# A nanobody against a Bacteroidota DNA-binding protein

The target is a DNA-binding protein from Bacteroidota.

Target sequence: MKQMKDKFFPDSNILLYLIREFQDKKEIAITLLEKSPVISIQVINENINVCHKKFKLPDDTMKTHIEVLFERCHVSQIHKETIEDAISVMVKYKFSYYDSLIIASALETKCKVLYSEDMQHKQNIEIAGKNGIRKLTFINPFL

Starting nanobody, numbered sequentially along the chain: EVQLVESGGGVVQPGGSLRLSCVASRIIFSTRAMAWYRQTPGNQRDWLATIFSKGAAFYADSVKGRFTVSRDNAKNTVYLQMNSLRPEDTALYYCRDYNDKYWGQGTLVTVSS

In silico complex, binder last:
């Protein structure tokens, strides 16, 4: 059995597959959720916004989705330090601010992997932290 | 090892109802996401519904409004209530535990006049 202590962070789009009609991707998202991933309050906010504004889901479906995320994930908060780290990531790597905020949260929670469909598969990210260099690898879980 | 046993299948006329059961053993059932799938010959298993440990549930569009998934954590059982059944619902129905990726043996539902 593989070691299950390594932390990982699925991005907002990975989690939205829980409520979409892509069976293979939905199954992978559920499998990730069963392994107690780390996400941030920003991921929660982005999922709410997409469910409400873009997908126009019924309120009960949206509430159910968010309930599942809080139940199955460790949801980290965003602090001033998180925002400062996000700015550093954005400047160093040229990601959008909100992508940089997700990356900063994954780094601060000591995740080894960020699961994302849209970021460069197997790209490595580093920033300096209070306790040394923090590293993160982007993985597309659908490949 | 996880064991999943489906039951409740049978023959029913169009418009009828059936309630399927899936009893799980050797897991901490109260913490598990459980799902129902179905399969027709020569095809992949199609996802129908998932129910999370506290009862939150999602459904495929093809069954939304007709099927209801529920669970009884005291009995280690997940249920699928199937209403307004159609001939295209004829299939072998499976339950699944996502954490260990085990499948049950299936229970056959036949919808015919």
């Amino acid at each position: 059995m593989k070691q299950m202590k390594d932390k990982f962070f699925p991005d907002s789009n990975i989690l939205l597959y829980l409520i979409r009609e892509f069976q293979d991707k939905k199954e992978i998202a559920i499998t990730l959720l069963e392994k107690s991933p780390v996400i941030s309050i920003q991921v929660i906010n982005e999922n709410i916004n997409v469910c409400h504004k873009k997908f126009k889901l019924p309120d009960d479906t949206m509430k159910t989705h968010i309930e599942v995320l809080f139940e199955r994930c460790h949801v980290s908060q965003i602090h001033k330090e998180t925002i400062e780290d996000a700015i550093s990531v954005m400047v160093k790597y040229k990601f959008s601010y909100y992508d940089s905020l997700i990356i900063a949260s994954a780094l601060e929670t000591k995740c080894k992997v960020l699961y994302s469909e849209d970021m460069q598969h197997k790209q490595n990210i580093e920033i300096a932290g209070k306790n040394g260099i923090r590293k993160l690898t982007f993985i597309n879980p659908f490949l | 090892e996880v064991q999943l046993v489906e039951s409740g299948g049978g023959v029913v006329q169009p418009g009828g109802s059936l309630r399927l059961s899936c009893v799980a053993s050797r897991i901490i059932f109260s913490t598990r996401a459980m799902a129902w799938y179905r399969q027709t010959p020569g095809n992949q298993r199609d996802w129908l519904a998932t129910i999370f440990s506290k009862g939150a549930a999602f459904y495929a569009d093809s069954v939304k409004g007709r099927f209801t998934v529920s669970r009884d954590n005291a009995k280690n059982t997940v249920y699928l209530q199937m209403n307004s059944l159609r001939p295209e619902d004829t299939a072998l129905y499976y339950c699944r535990d996502y954490n260990d990726k085990y499948w049950g043996q299936g229970t056959l539902v036949t919808v015919s006049s």

All structures and outcomes described here are computed predictions, not experimental measurements.

## CDR2 against the target helices

The starting nanobody is the reference for the first design, F58S. In CDR2, F58 rests against target I19, T64, H65 and V68. The design is predicted to bind much more weakly. It has no reliable modelled placement; serine is probably too small and polar to cover this patch.

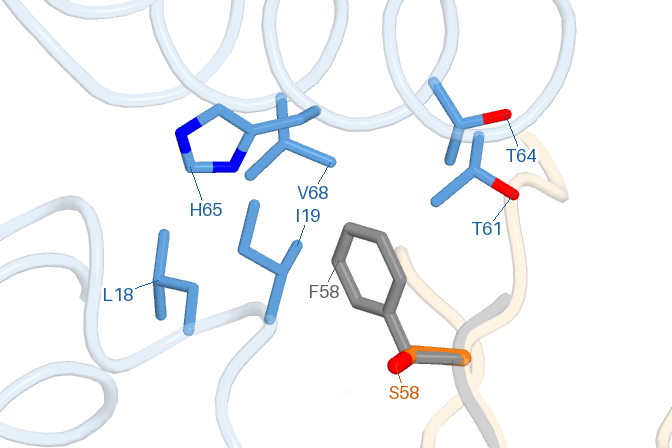
F58S overlaid on the reference pose near target I19, T64, H65 and V68, with the old side chain gray, the new one orange and target residues blue. These views use one predicted model apiece and draw its polar contacts as dashes; the text counts only contacts that most of the models share.

K54N replaces a CDR2 lysine that lies against target E71. Much weaker binding is predicted. The binder's position becomes uncertain, perhaps because asparagine lacks the reach and positive charge that suit a neighboring glutamate.

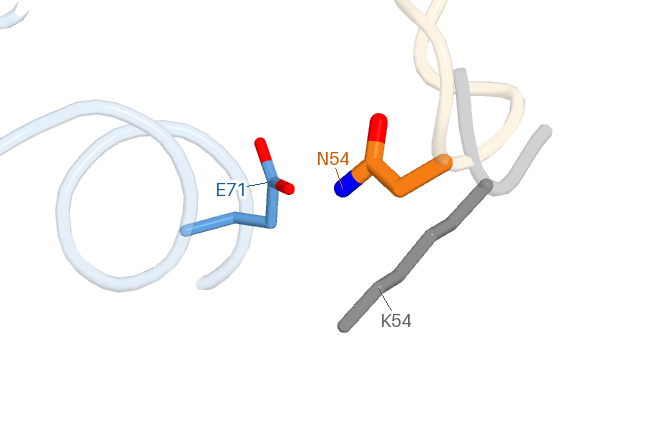
K54N beside target E71.

F52I/N99D alters a CDR2 ring that contacts target V68 and R72, and a CDR3 asparagine that grazes target E34. The pair is predicted to bind more weakly. No dependable complex emerges, and this design alone cannot separate the two substitutions.

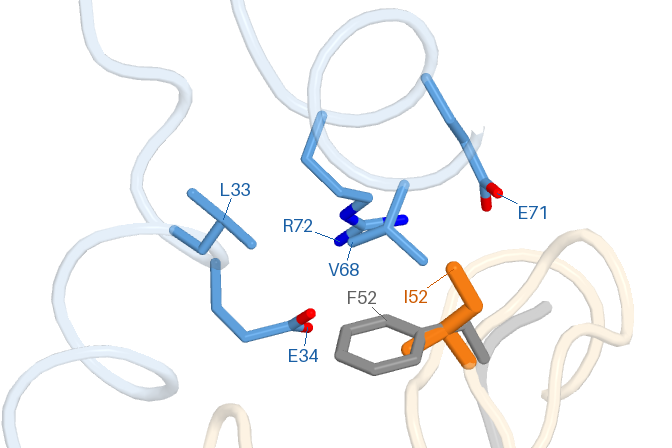
F52I overlaid on the reference pose near target V68 and R72.

## CDR3 and the surface facing target E27, I30 and E34

N99D alone changes the same asparagine at the fringe of target E34. Predicted binding is about the same. The pose shifts: D99 forms a salt bridge with target R72, and binder W47 and F58 gain packing, but binder Y37 and R45 lose hydrogen bonds to target E27 and Q23, respectively. These changes seem to cancel, which points to F52I as the cause of the preceding loss. N99D is not kept.

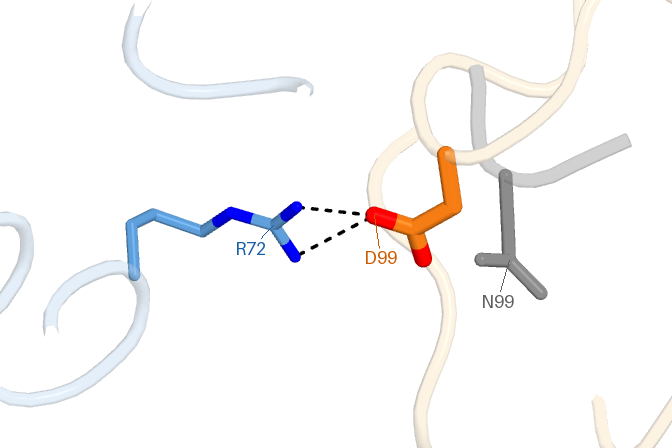
N99D near target R72, with the old binder overlaid on the new pose.

R96N removes the CDR3 arginine that forms a salt bridge with target E27. This design is predicted to bind far more weakly. Its contacts cannot be assigned, but loss of the charge pair is the likely cause.

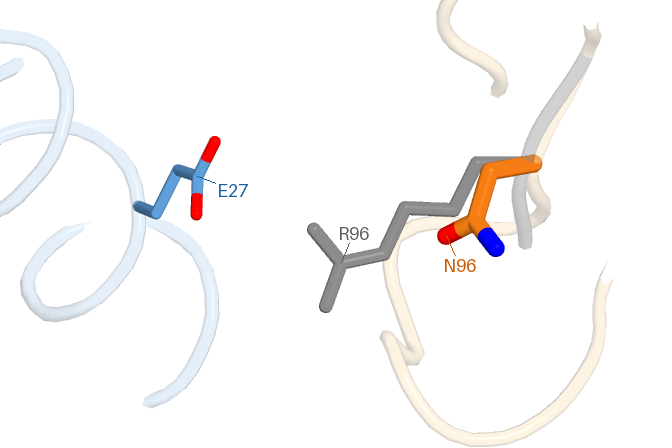
R96N overlaid on the reference pose beside target E27.

In CDR1, A33R enlarges an alanine that only brushes target E34. The prediction is for much weaker binding, with no settled orientation. Although arginine complements glutamate in charge, there may be no room for it here.

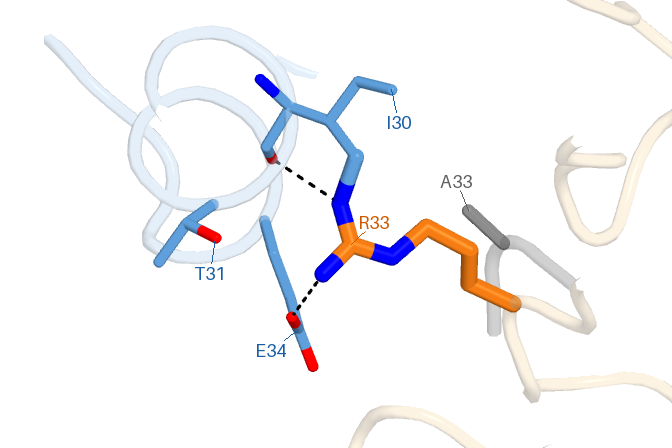
A33R near target I30, T31 and E34.

T50R puts arginine in place of a CDR2 threonine in slight contact with target I30. It too is predicted to bind much more weakly. The complex is poorly defined; a long, charged side chain plausibly fits badly beside a nonpolar isoleucine.

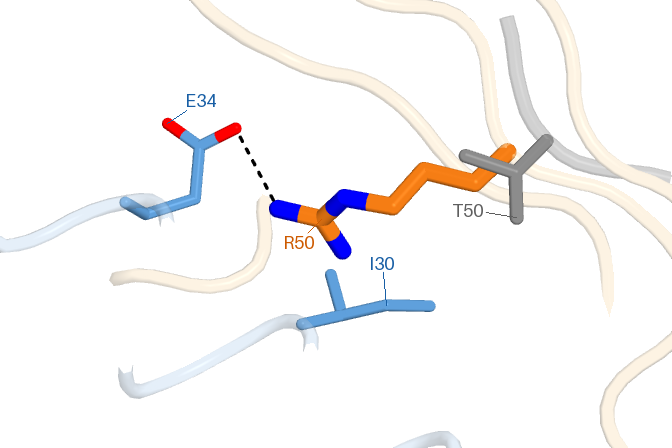
T50R near target I30 and E34.

## The aromatic contacts and neighboring loop positions

F58G/Y59F changes the CDR2 ring over target I19, T64, H65 and V68, together with a tyrosine that skims target E21. Predicted binding is far weaker, and no clear arrangement results. As with F58S, losing the ring could suffice, although the effect of Y59F is not isolated.

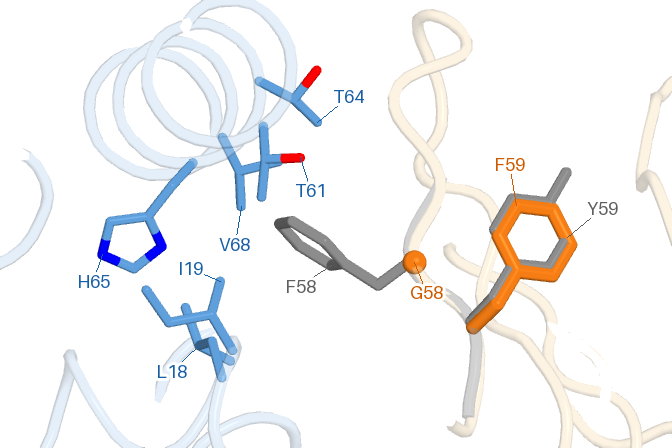
F58G/Y59F overlaid on the reference pose near target I19, T64, H65 and V68.

F52I/R96H replaces both the ring against target V68 and R72 and the arginine paired with target E27. The combination is predicted to bind much more weakly. Its geometry is unresolved, and both substitutions may contribute: isoleucine has no flat face, and histidine is shorter than arginine and mostly neutral.

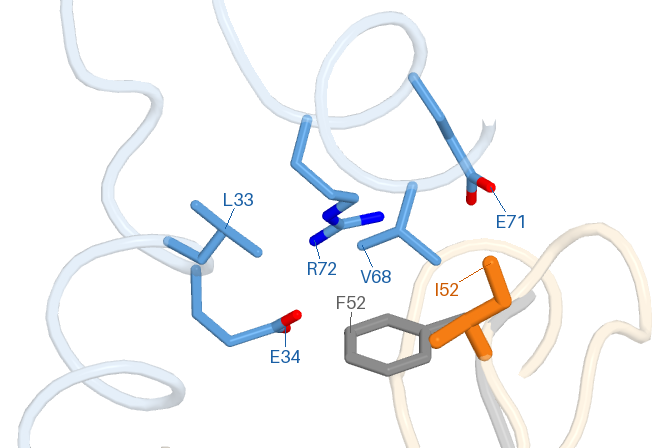
F52I overlaid on the reference pose near target V68, E71 and R72.

A56V adds bulk to a CDR2 alanine that lightly meets target T64 and V68. Much weaker binding is predicted. The nanobody cannot be placed reliably, possibly because a branched side chain crowds the loop against the helix.

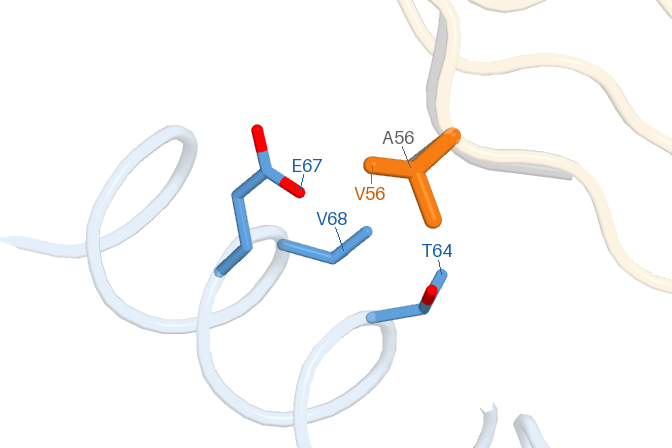
A56V overlaid on the reference pose near target T64, E67 and V68.

R32A/A33G trims two CDR1 residues, each in marginal contact with target E34. This pair is predicted to bind far more weakly and yields no trustworthy structure. Lost positive charge or a more flexible loop could be responsible, but the slight original contacts do not settle the matter.

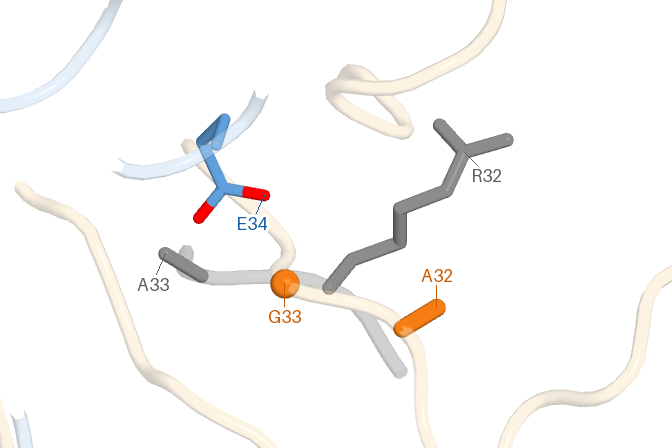
R32A/A33G beside target E34.

## The CDR3 edge

K101N changes a CDR3 lysine that has no persistent contact with the target. The design is predicted to bind much more tightly and becomes the reference. N101 makes no lasting contact either. Elsewhere, binder A33 gains packing and a backbone hydrogen bond with target E34, and binder F52 reaches target L18, while binder D61 loses its backbone hydrogen bond and packing with target E21. The effect appears indirect, since contacts at position 101 do not explain it.

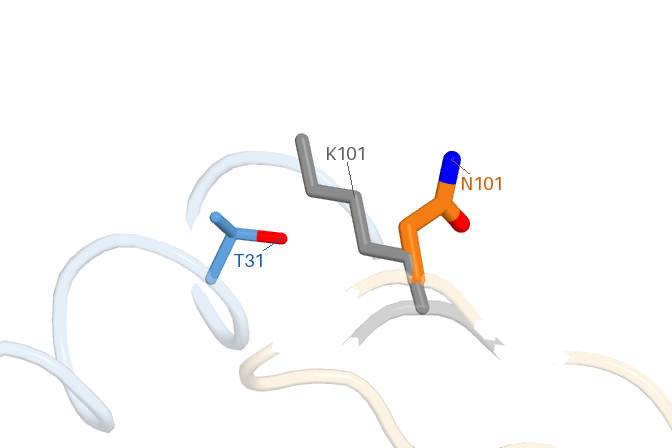
K101N with target T31.

Y98F removes the hydroxyl from a CDR3 ring lying against target E27 and I30. Tighter binding is predicted, and the substitution joins K101N in the reference. F98 keeps the same partners, which suggests that the ring does the work and the hydroxyl may be costly to bury.

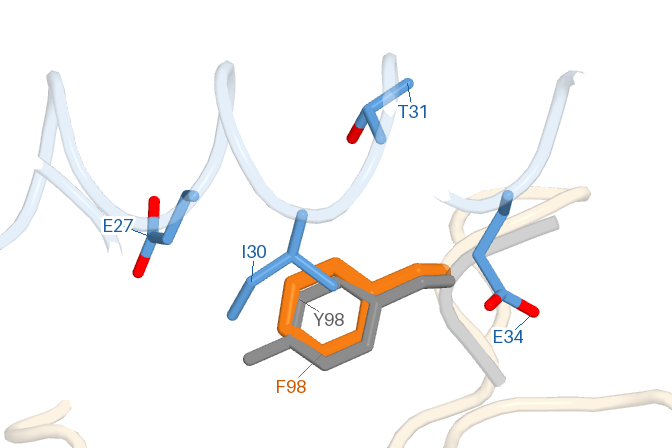
Y98F among target E27, I30, T31 and E34.

## The CDR2 turn and its flanks

K54R/A56P changes the lysine that now has both packing and a backbone hydrogen bond with target E71, and the alanine bordering target T64, E67 and V68. It is predicted to bind much more weakly, with no well-defined complex. Charge is preserved, so arginine's shape or proline's constraint on the backbone may be responsible.

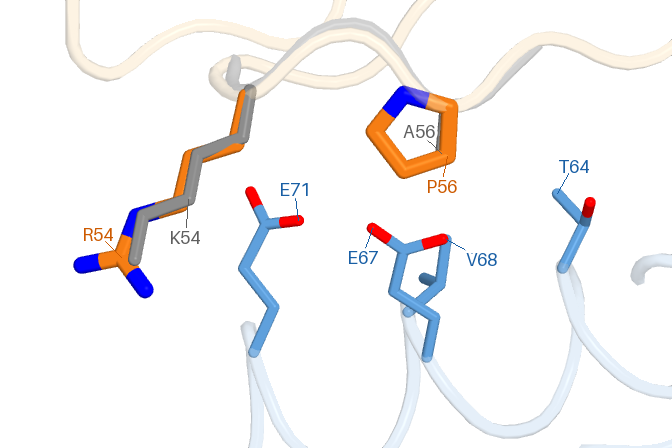
K54R/A56P overlaid on the reference pose near target T64, E67, V68 and E71.

S53G/N99M replaces a CDR2 serine hydrogen-bonded to target E71 and the CDR3 asparagine that grazes target E34. This design is predicted to bind more tightly, and both substitutions enter the reference. G53 makes a backbone hydrogen bond to E71, and M99 lies against E34. Binder T31 gains a backbone hydrogen bond to target R72, and binder D61 again rests on target E21. A more adaptable turn and added packing could each help; neither substitution is tested alone.

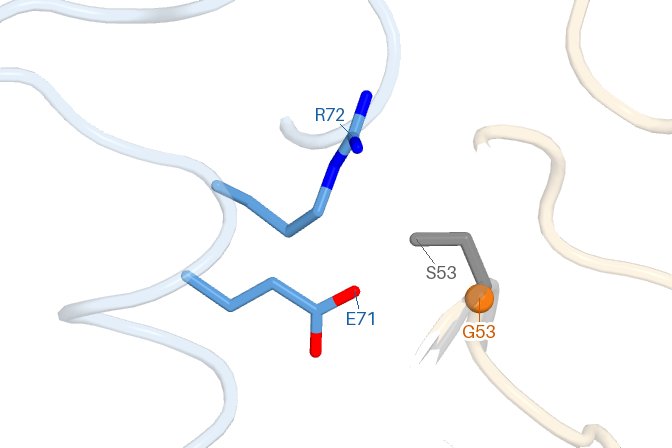
S53G near target E71 and R72.

K54D reverses the charge of the lysine held against target E71 by packing and a backbone hydrogen bond. Predicted binding is far weaker. No reliable placement remains, and repulsion between the two carboxylates is a reasonable explanation.

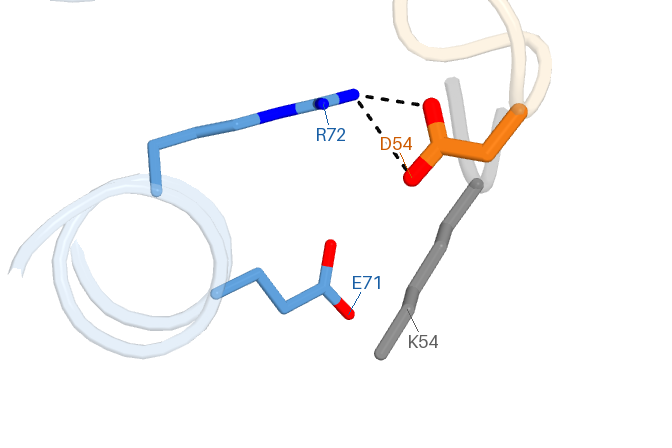
K54D near target E71 and R72.

A57S/M99Q makes two positions more polar: a CDR2 alanine just touching target T64, and the methionine against target E34. Predicted binding hardly changes, so the reference stands. S57 still skims T64, while Q99 only brushes E34, suggesting that methionine's packing is not essential.

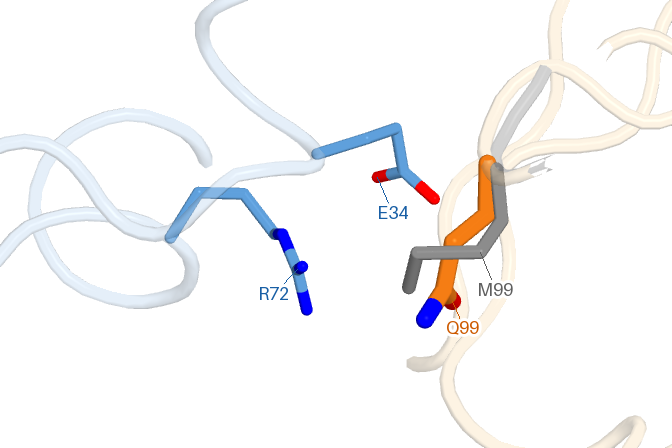
M99Q near target E34 and R72.

F58Y adds a hydroxyl to the ring covering target L18, I19, T64, H65 and V68. It is predicted to bind about as tightly as the reference and is not kept. Y58 stays against L18 and V68 and hydrogen-bonds to H65, while binder F52 loses its packing with target L18 and I30. The new bond may offset the reduced packing.

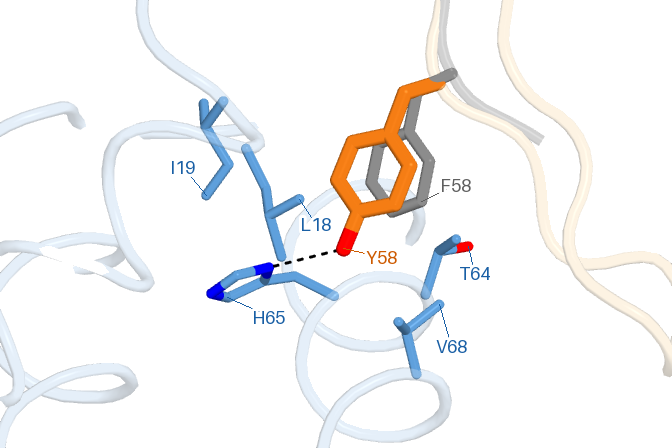
F58Y among target L18, I19, T64, H65 and V68.

## What the target asks of a binder

The best design carries S53G/Y98F/N99M/K101N and is predicted to bind much more tightly than the starting nanobody, with a confidently modelled interface.

Final sequence: EVQLVESGGGVVQPGGSLRLSCVASRIIFSTRAMAWYRQTPGNQRDWLATIFGKGAAFYADSVKGRFTVSRDNAKNTVYLQMNSLRPEDTALYYCRDFMDNYWGQGTLVTVSS

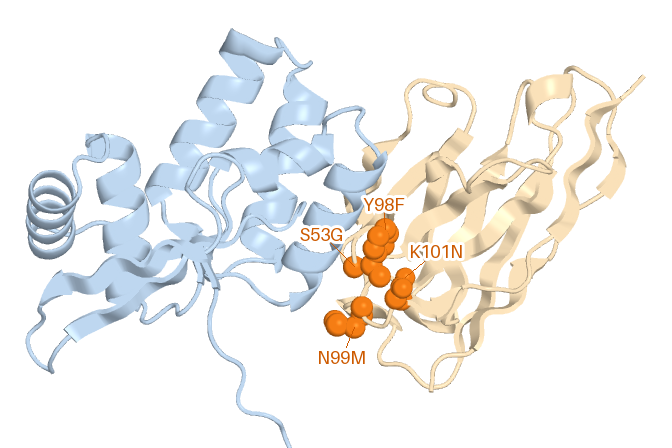
The final complex, with the target pale blue, the binder pale orange and side chains that differ from the start as orange spheres.

The predictions favor aromatic rings over the target's helices: binder F52 against L18, I30, V68 and R72, phenylalanine or tyrosine at 58 against L18 and V68, and phenylalanine at 98 against E27 and I30. They also favor binder R96 opposite target E27 and binder K54 beside target E71. Framework residues Y37, R45 and W47 support the modelled interface around target Q23, K26 and E27, though no substitution tests them.

Around these anchors, the predictions favor keeping binder A33, T50 and A56 small, asparagine over lysine at 101, and glycine at 53 together with methionine or glutamine at 99. They argue against removing the rings at 52 or 58, giving up the positive charge at 54 or 96, and adding bulk at 33, 50 or 56, even when an acidic target residue lies nearby.